The nanobody covers a patch on the helix-turn-helix domain of a transcriptional regulator from Acetobacteraceae. Helix ends and neighboring loops form this surface, mixing nonpolar side chains, charged groups and exposed backbone.

Target: MSLATRLRTLREHATLGQAEVAAALDVSIPTVSEWESGKKKPSRHRIPALARLFGVSTDYLLSGQELRLPDRDENGEEESLVALYRAADREVKIAVMTLLRAASDKN

Starting nanobody: QVQLVESGGGLVQAGGSLRLSCAASGIFSSLRILAWYRQDPGKQRALVARILGNDTTFYDDSVKGRFTISRDNAKNTVHLQMNSLKPEDTAVYYCNANRVRYMLQYWGQGTQVTVSS

Modelled complex:
Amino acid sequence: MSLATRLRTLREHATLGQAEVAAALDVSIPTVSEWESGKKKPSRHRIPALARLFGVSTDYLLSGQELRLPDRDENGEEESLVALYRAADREVKIAVMTLLRAASDKN
Amino acid sequence: QVQLVESGGGLVQAGGSLRLSCAASGIFSSLRILAWYRQDPGKQRALVARILGNDTTFYDDSVKGRFTISRDNAKNTVHLQMNSLKPEDTAVYYCNANRVRYMLQYWGQGTQVTVSS
């Protein structure tokens, strides 16, 4: 997944319009559109601002991967579970769901 | 598990003020996107105010200049200061937290705001 596609995906999941991103970063709406199409890349100094805007690390924004696990000073345990599940092999996904369903049925 | 609990709603005369608060259990990061939505009877939830990960704020045109969204990361709360209230502001107000990286949204149960004329 490219930086351009990740920017569009993050914006859409945040339920933001391109105009809201443009206003937050003091750039034009066409500039945001060009970033999201891949016609232009955000300048290096804007990468930290974009990361902060969407609440992601710069590593995630640039590469689509974390070099480390998410910040664990939050209740990020559920969010980490989702991320690990999505990255896991199919067989691991099945095993995890089997365990969780079994635990749920005891209630 | 993340829970959002709204408070501060109630009955108020037109022209009055209310301060809504939303306490989040298990969320401590300042980097998430937080919002207030409201739902009129028979309508879909509509955005009222949003605060982004960098603390940039956005407001629906109908509340701009009257409402202020803020957050306190030390107390893990988000607030909506509602001034110059109008009968049209009567709605159920919902707190929303968006963990965009993980595609997770959390919603409170809502708090009723009623503005009498």
């Amino acid at each position: 997944m490219s930086l351009a596609t990740r920017l569009r995906t993050l914006r859409e999941h945040a339920t933001l319009g391109q105009a809201e991103v443009a206003a937050a970063l003091d750039v034009s709406i066409p500039t945001v559109s060009e970033w999201e199409s891949g016609k232009k890349k955000p300048s290096r100094h804007r990468i930290p601002a974009l990361a902060r805007l969407f609440g992601v690390s710069t590593d995630y924004l640039l590469s689509g991967q974390e070099l480390r696990l998410p910040d664990r000073d939050e209740n990020g345990e559920e969010e980490s579970l989702v991320a690990l599940y999505r990255a896991a092999d199919r067989e691991v996904k099945i095993a995890v769901m089997t365990l969780l369903r079994a635990a749920s049925d005891k209630n | 598990q993340v829970q959002l609990v709204e408070s501060g709603g109630g009955l108020v005369q037109a022209g009055g003020s209310l301060r809504l608060s939303c306490a989040a259990s298990g969320i401590f990061s300042s980097l998430r996107i937080l919002a207030w939505y409201r739902q009129d009877p028979g309508k879909q939830r509509a955005l009222v105010a949003r605060i982004l990960g960098n603390d940039t704020t956005f407001y629906d045109d109908s509340v701009k200049g009257r409402f202020t969204i803020s957050r306190d990361n030390a107390k893990n709360t988000v607030h909506l200061q509602m001034n110059s209230l109008k009968p049209e502001d009567t709605a159920v107000y919902y707190c929303n937290a968006n963990r965009v990286r993980y595609m997770l949204q959390y919603w409170g149960q809502g708090t009723q705001v009623t503005v009498s004329s």

Every structure and change in binding described here comes from a computer model, not an experiment. Numbering runs sequentially along each chain, without an antibody scheme, and residues are the binder's unless assigned to the target. Each round edits the current lead, initially the starting nanobody.

## Round 1: positions 50 and 104

The swaps are p.Arg50Ala and p.Leu104Asn. Arg50 in CDR2 hydrogen-bonds to the target's Thr15, rests on its Leu16 and forms a salt bridge with its Glu20, while Leu104 in CDR3 touches the target's Glu79. Predicted affinity decreases sharply, and no reliable complex emerges. Alanine cannot replace arginine's polar network, though either swap could contribute.

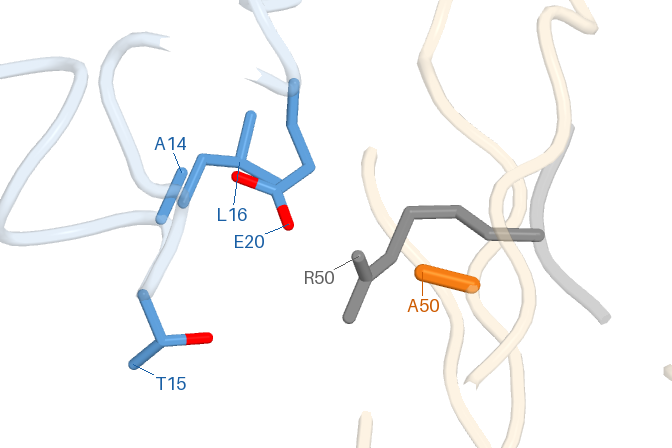
p.Arg50Ala near the target's Thr15, Leu16 and Glu20, with the old side chain gray, the new one orange and target residues blue. Throughout, dashed lines are the polar contacts of just the one model drawn; some don't hold up in repeat predictions, and the text doesn't count them.

## Round 2: positions 53 and 54

Next come p.Gly53Thr and p.Asn54Gly in CDR2. Gly53 makes a backbone hydrogen bond with the target's Leu53, and Asn54 lies against the target's Arg52 and Leu53. The variant is predicted to bind more weakly. The binder shifts, Thr53 takes over those side-by-side contacts and Gly54 disengages. Losing the backbone bond is a plausible cost.

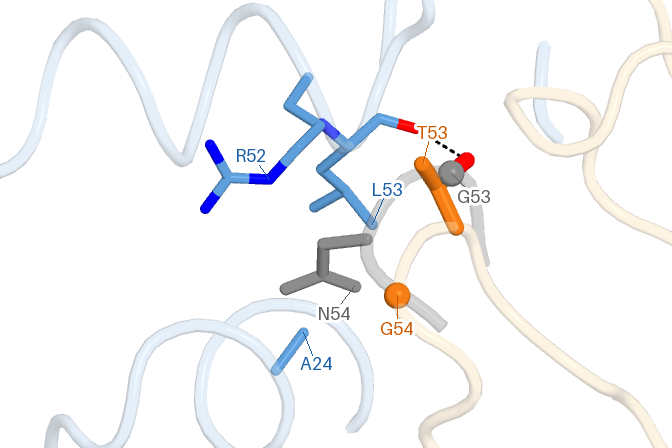
p.Gly53Thr and p.Asn54Gly beside the target's Arg52 and Leu53.

## Round 3: positions 26 and 31

In CDR1, p.Gly26Phe accompanies p.Leu31His. Gly26 has no stable contact, while Leu31 meets the target's Arg52 and Gly55. Predicted affinity is essentially unchanged, so the current lead stays. In a shifted pose, His31 keeps both neighbors and bonds to the target's Gly55 backbone, and Phe26 only grazes the surface. Extra contacts need not bring a gain.

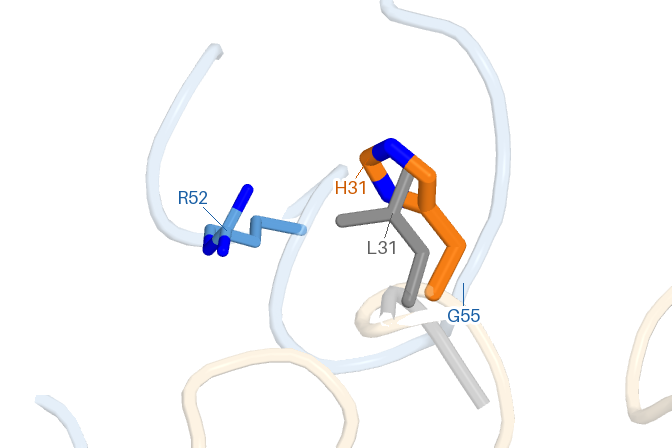
p.Leu31His with the target's Arg52 and Gly55.

## Round 4: positions 28 and 52

This round pairs p.Phe28Leu with p.Leu52Asn. Phe28 brushes the target's Asp73 and Glu74, and Leu52 sits against its Leu16 and Leu53. The pair comes out level in the prediction and is not kept. Leu28 loses touch, while Asn52 retains both leucines and hydrogen-bonds to the target's Glu20. That bond may offset weaker nonpolar packing in the shifted pose.

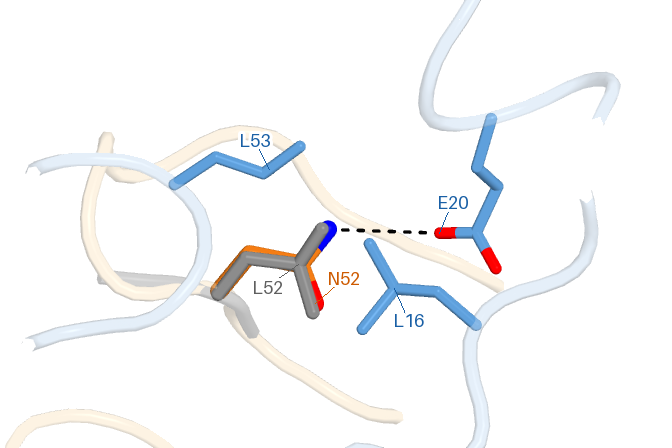
p.Leu52Asn by the target's Leu16, Glu20 and Leu53, with the old binder overlaid on the new pose.

## Round 5: positions 53 and 58

Here p.Gly53Met changes the backbone-bonding glycine, and p.Phe58Ile replaces a ring lying against the target's Glu20. The combination is computed to be unfavorable. With no dependable pose, crowding by methionine and loss of the flat ring remain guesses.

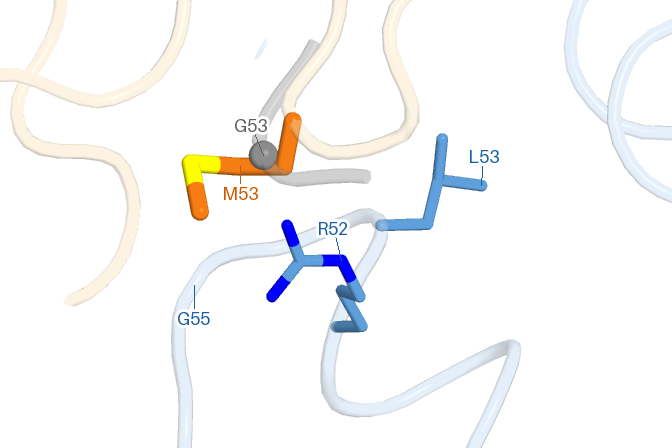
p.Gly53Met near the target's Arg52, Leu53 and Gly55.

## Round 6: positions 99 and 103

CDR3 receives p.Arg99Val and p.Met103Gly. Arg99 forms a salt bridge with the target's Glu79, and Met103 leans on its His13. This design is predicted to bind more tightly and becomes the current lead.

Val99 has no lasting contact, but Gly103 hydrogen-bonds through backbone to the target's His13 and Arg101. As the binder resettles, Val100 also bonds to the target's His13 and reaches its Phe54. Shorter side chains may let the loop approach more closely, outweighing the lost salt bridge.

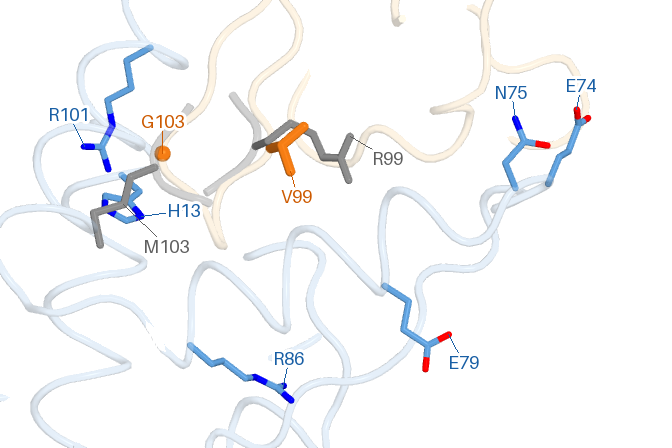
p.Met103Gly and p.Arg99Val with the target's His13, Glu79 and Arg101.

## Round 7: positions 28 and 100

The swaps are p.Phe28Pro and p.Val100Ile. Phe28 now contacts the target's Leu69 and Asp71, while Val100 nestles among its Leu10, His13, Ala14 and Phe54. The variant comes out behind in the prediction. Pro28 loses contact, and Ile100 keeps all of valine's partners. Proline may constrain CDR1, or isoleucine may fit too snugly, but the contacts don't settle it.

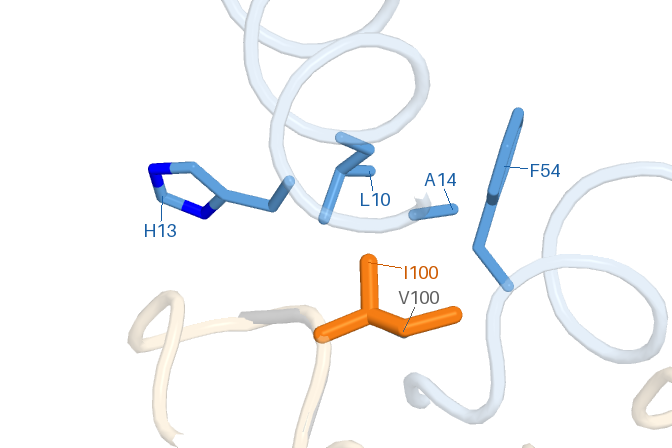
p.Val100Ile among the target's Leu10, His13, Ala14 and Phe54.

## Round 8: positions 32 and 33

CDR1 takes p.Arg32Lys and p.Ile33Glu. Arg32 skims the target's Gly55, and Ile33 covers its Ala14. The model predicts much weaker binding. Both replacements touch those same partners in a shifted pose, but glutamate puts a charge against a methyl group, probably shedding water with little in return.

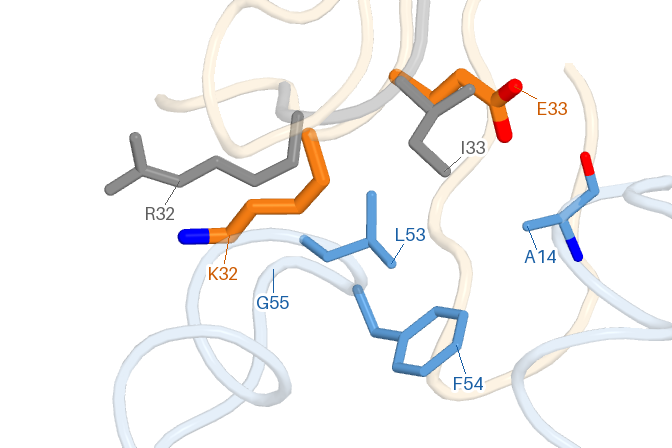
p.Ile33Glu and p.Arg32Lys near the target's Ala14 and Gly55.

## Round 9: positions 32, 53, 103 and 104

This round combines p.Arg32Gln, p.Gly53Phe, p.Gly103Asp and p.Leu104Tyr. Arg32 grazes the target's Gly55, both glycines make backbone bonds, and Leu104 now lies against the target's Leu100 and Arg101. The set is computed to be strongly unfavorable. Gln32 and Tyr104 lose contact, while Phe53 and Asp103 touch the target without the glycines' bonds. Added bulk may hold the backbones apart.

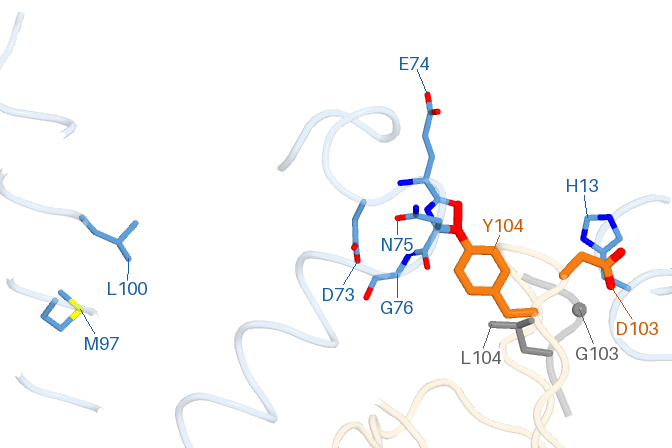
p.Leu104Tyr and p.Gly103Asp with the target's His13, Met97 and Leu100.

## Round 10: positions 28, 31, 53 and 98

The swaps are p.Phe28Ser, p.Leu31Ile, p.Gly53Arg and p.Asn98Ile. Phe28 touches the target's Leu69 and Asp71, and Leu31 is now free. Gly53 and Asn98 bond to the backbone of the target's Leu53 and His13, respectively. Predicted affinity increases, making this the current lead.

Ser28 disengages and Ile31 brushes the target's Gly55. Arg53 bonds to the backbone of the target's Arg52, despite their like charges, and Ile98 settles against the target's Ala14. That nonpolar match may help, but no swap is tested alone.

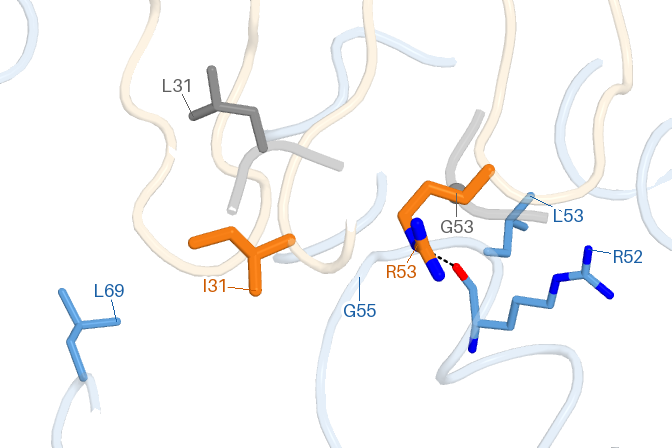
p.Gly53Arg and p.Leu31Ile by the target's Arg52, Leu53 and Gly55.

## Round 11: positions 33 and 55

Now p.Ile33Thr alters the residue over the target's Ala14, and p.Asp55Gly alters one with no steady partner. The pair falls far behind in the prediction, without a trustworthy pose. As in round 8, polarity at 33 is suspect, although glycine could also loosen CDR2.

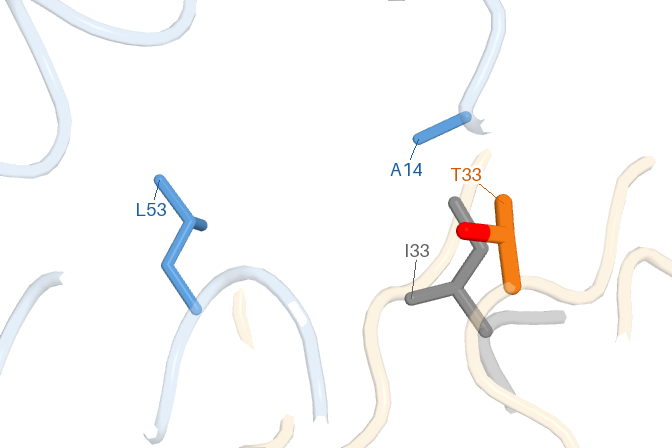
p.Ile33Thr near the target's Ala14 and Leu53.

## Round 12: positions 30, 50, 58 and 100

This variant carries p.Ser30Ala, p.Arg50Leu, p.Phe58Leu and p.Val100Thr. On the target, Ser30 skims Gly55, Arg50 bonds to Thr15, Phe58 meets Glu20, and Val100 contacts Leu10, Ala14 and Phe54. Predicted affinity decreases steeply. No convincing complex forms, perhaps because leucine lacks arginine's hydrogen bonds and threonine brings a hydroxyl into a nonpolar site.

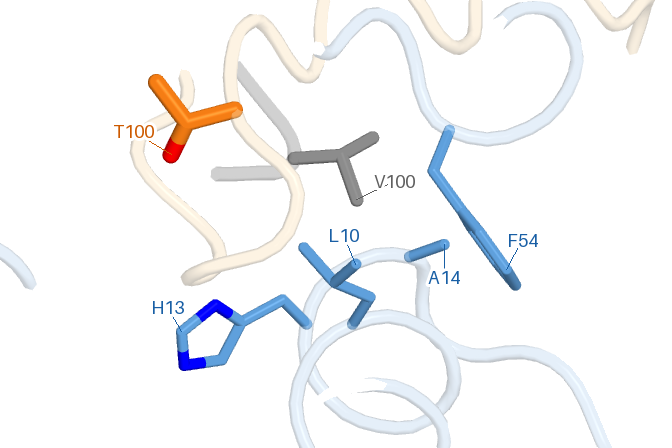
p.Val100Thr, overlaid on the earlier pose, among the target's Leu10, His13, Ala14 and Phe54.

## Round 13: positions 31 and 106

Here p.Ile31Asn joins p.Tyr106Leu. Ile31 lightly touches the target's Gly55, and Tyr106 rests on its Ser104. The design is predicted to bind more weakly. Asn31 grazes the target's Glu74 and Gly76, Leu106 loses contact, and the binder's Arg101 no longer lies against the target's Glu66. The cost may come from the binder's overall shift.

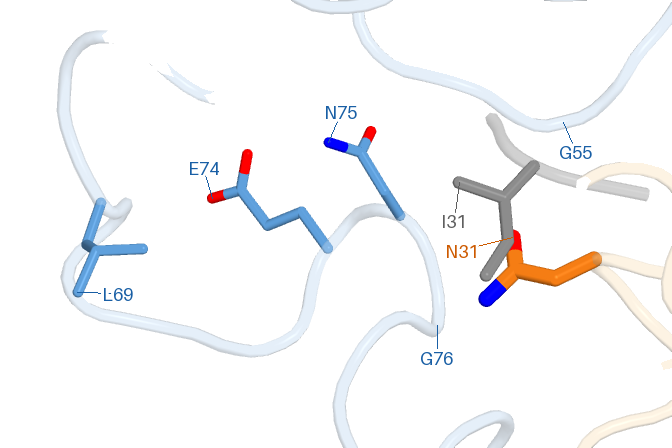
p.Ile31Asn with the target's Gly55, Glu74 and Gly76.

## Round 14: positions 100 and 103

The swaps p.Val100Ser and p.Gly103Leu change two residues with backbone bonds to the target's His13, and Val100 also fills the nonpolar site. They are computed to be highly unfavorable, and the pose is uncertain. Serine probably underfills that site, while leucine may crowd the loop's approach.

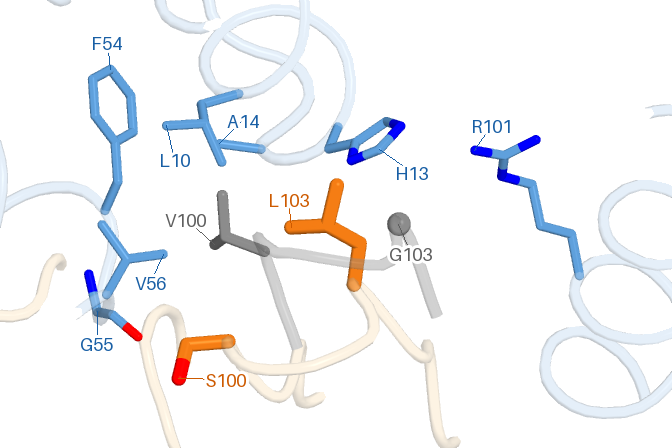
p.Val100Ser and p.Gly103Leu, overlaid on the earlier pose, near the target's Leu10, His13 and Phe54.

## Round 15: positions 30 and 104

Next are p.Ser30Thr and p.Leu104Asn. Ser30 brushes the target's Gly55, and Leu104 contacts its Leu100 and Arg101. This pair comes out well behind in the prediction. Thr30 skims the target's Asp73 and Asn75, Asn104 disengages, and Arg50 loses its bond to the target's Thr15 backbone. Leucine's nonpolar contact may help hold the binder's orientation.

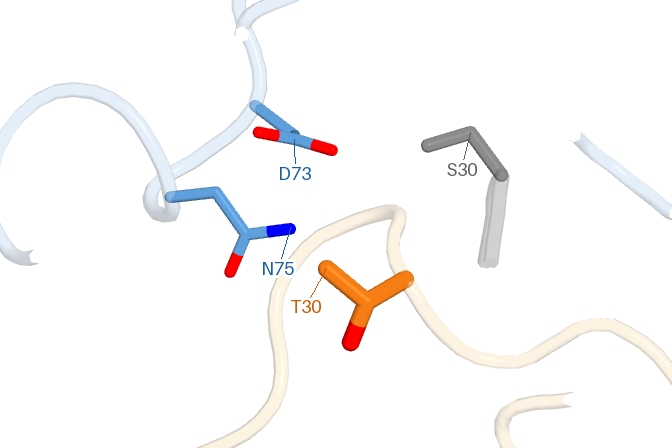
p.Ser30Thr by the target's Asp73 and Asn75, with the old binder overlaid on the new pose.

## Round 16: positions 53, 56, 103 and 106

This round brings p.Arg53Leu, p.Thr56Asn, p.Gly103Ser and p.Tyr106Trp. Arg53 and Gly103 bond to the target's Arg52 and His13, while Thr56 and Tyr106 touch its Ala24 and Ser104. Predicted affinity decreases. Asn56 keeps its partner, Trp106 loses contact, and Leu53 moves to the target's Leu53 and Phe54. Ser103 and the binder's Arg101 both lose backbone bonds to the target's His13, a likely cost.

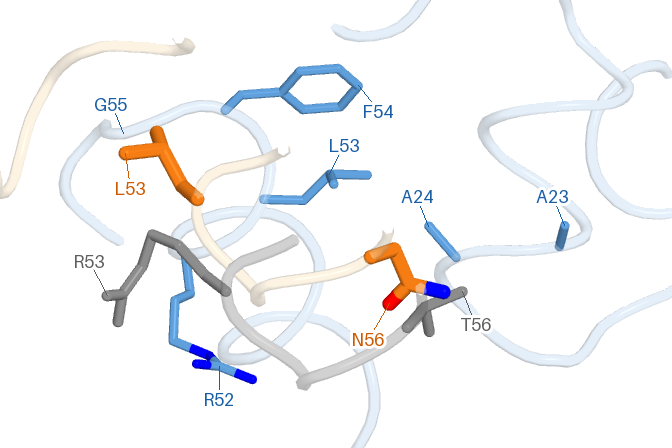
p.Arg53Leu and p.Thr56Asn with the target's Ala24, Arg52, Leu53 and Phe54.

## Round 17: positions 56 and 104

The swaps are p.Thr56Leu, beside the target's Ala24, and p.Leu104Tyr, beside its Leu100 and Arg101. The variant is predicted to bind more weakly. Leu56 additionally reaches the target's Ala23, but Tyr104 finds no stable partner. Losing Leu104's packing may outweigh the added contact.

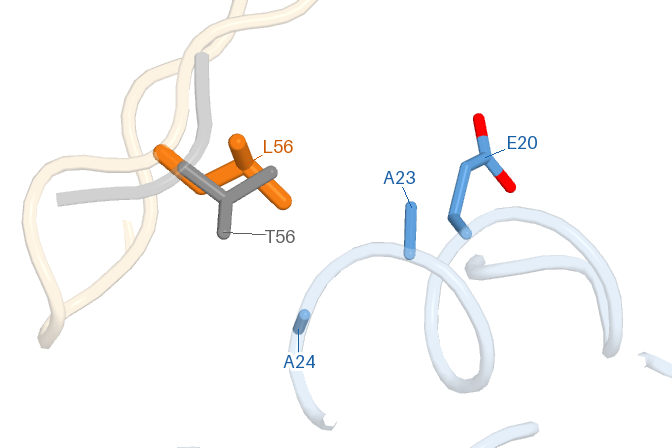
p.Thr56Leu near the target's Glu20, Ala23 and Ala24.

## Round 18: positions 29 and 53

Here p.Ser29Leu changes a residue with no steady contact, and p.Arg53Ala changes the arginine bonded to the target's Arg52. The pair comes out ahead in the prediction and is kept.

Leu29 remains free. Ala53 restores the backbone bond with the target's Leu53, and Asn54 gains one with the target's Arg52. Alanine probably relieves charge repulsion and lets the backbones meet, though Leu29 could contribute indirectly.

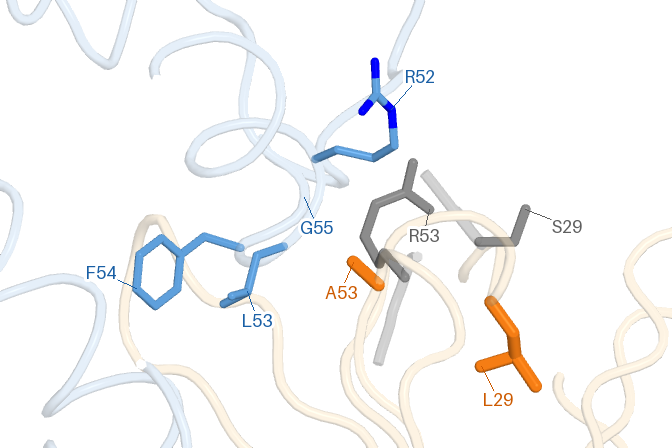
p.Arg53Ala by the target's Arg52 and Leu53, with the old binder overlaid on the new pose.

## What this target wants

The best design is the round 18 lead, predicted to bind far more tightly than the start. It carries p.Phe28Ser, p.Ser29Leu, p.Leu31Ile, p.Gly53Ala, p.Asn98Ile, p.Arg99Val and p.Met103Gly.

Final nanobody: QVQLVESGGGLVQAGGSLRLSCAASGISLSIRILAWYRQDPGKQRALVARILANDTTFYDDSVKGRFTISRDNAKNTVHLQMNSLKPEDTAVYYCNAIVVRYGLQYWGQGTQVTVSS

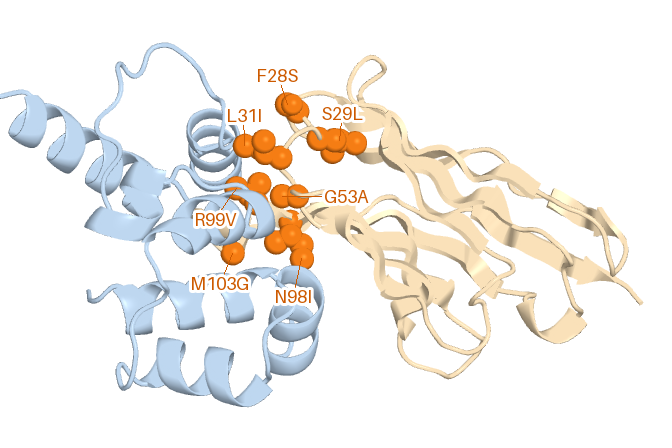
The final complex, with the target pale blue, the binder pale orange and side chains that differ from the start as orange spheres.

The predictions favor nonpolar side chains around the target's Ala14: Ile33, Ile98 and Val100, which also reaches the target's Leu10 and Phe54. They favor Gly103, whose backbone joins those of Val100 and Arg101 in bonding to the target's His13. The binder's Arg101 also pairs with the target's Glu66.

In CDR2, the favored arrangement keeps Arg50 against the target's Thr15 and Glu20, with Phe58 alongside and Leu52 over the target's leucines. A small residue at 53, followed by Asn54, allows backbone pairing, although arginine appears in one improved design.

The model suggests avoiding polar residues at 33 and 100, large nonpolar ones at 53, and replacements for Arg50, Gly103 or Leu104. Since every round changes several residues, these preferences are inferred from combinations.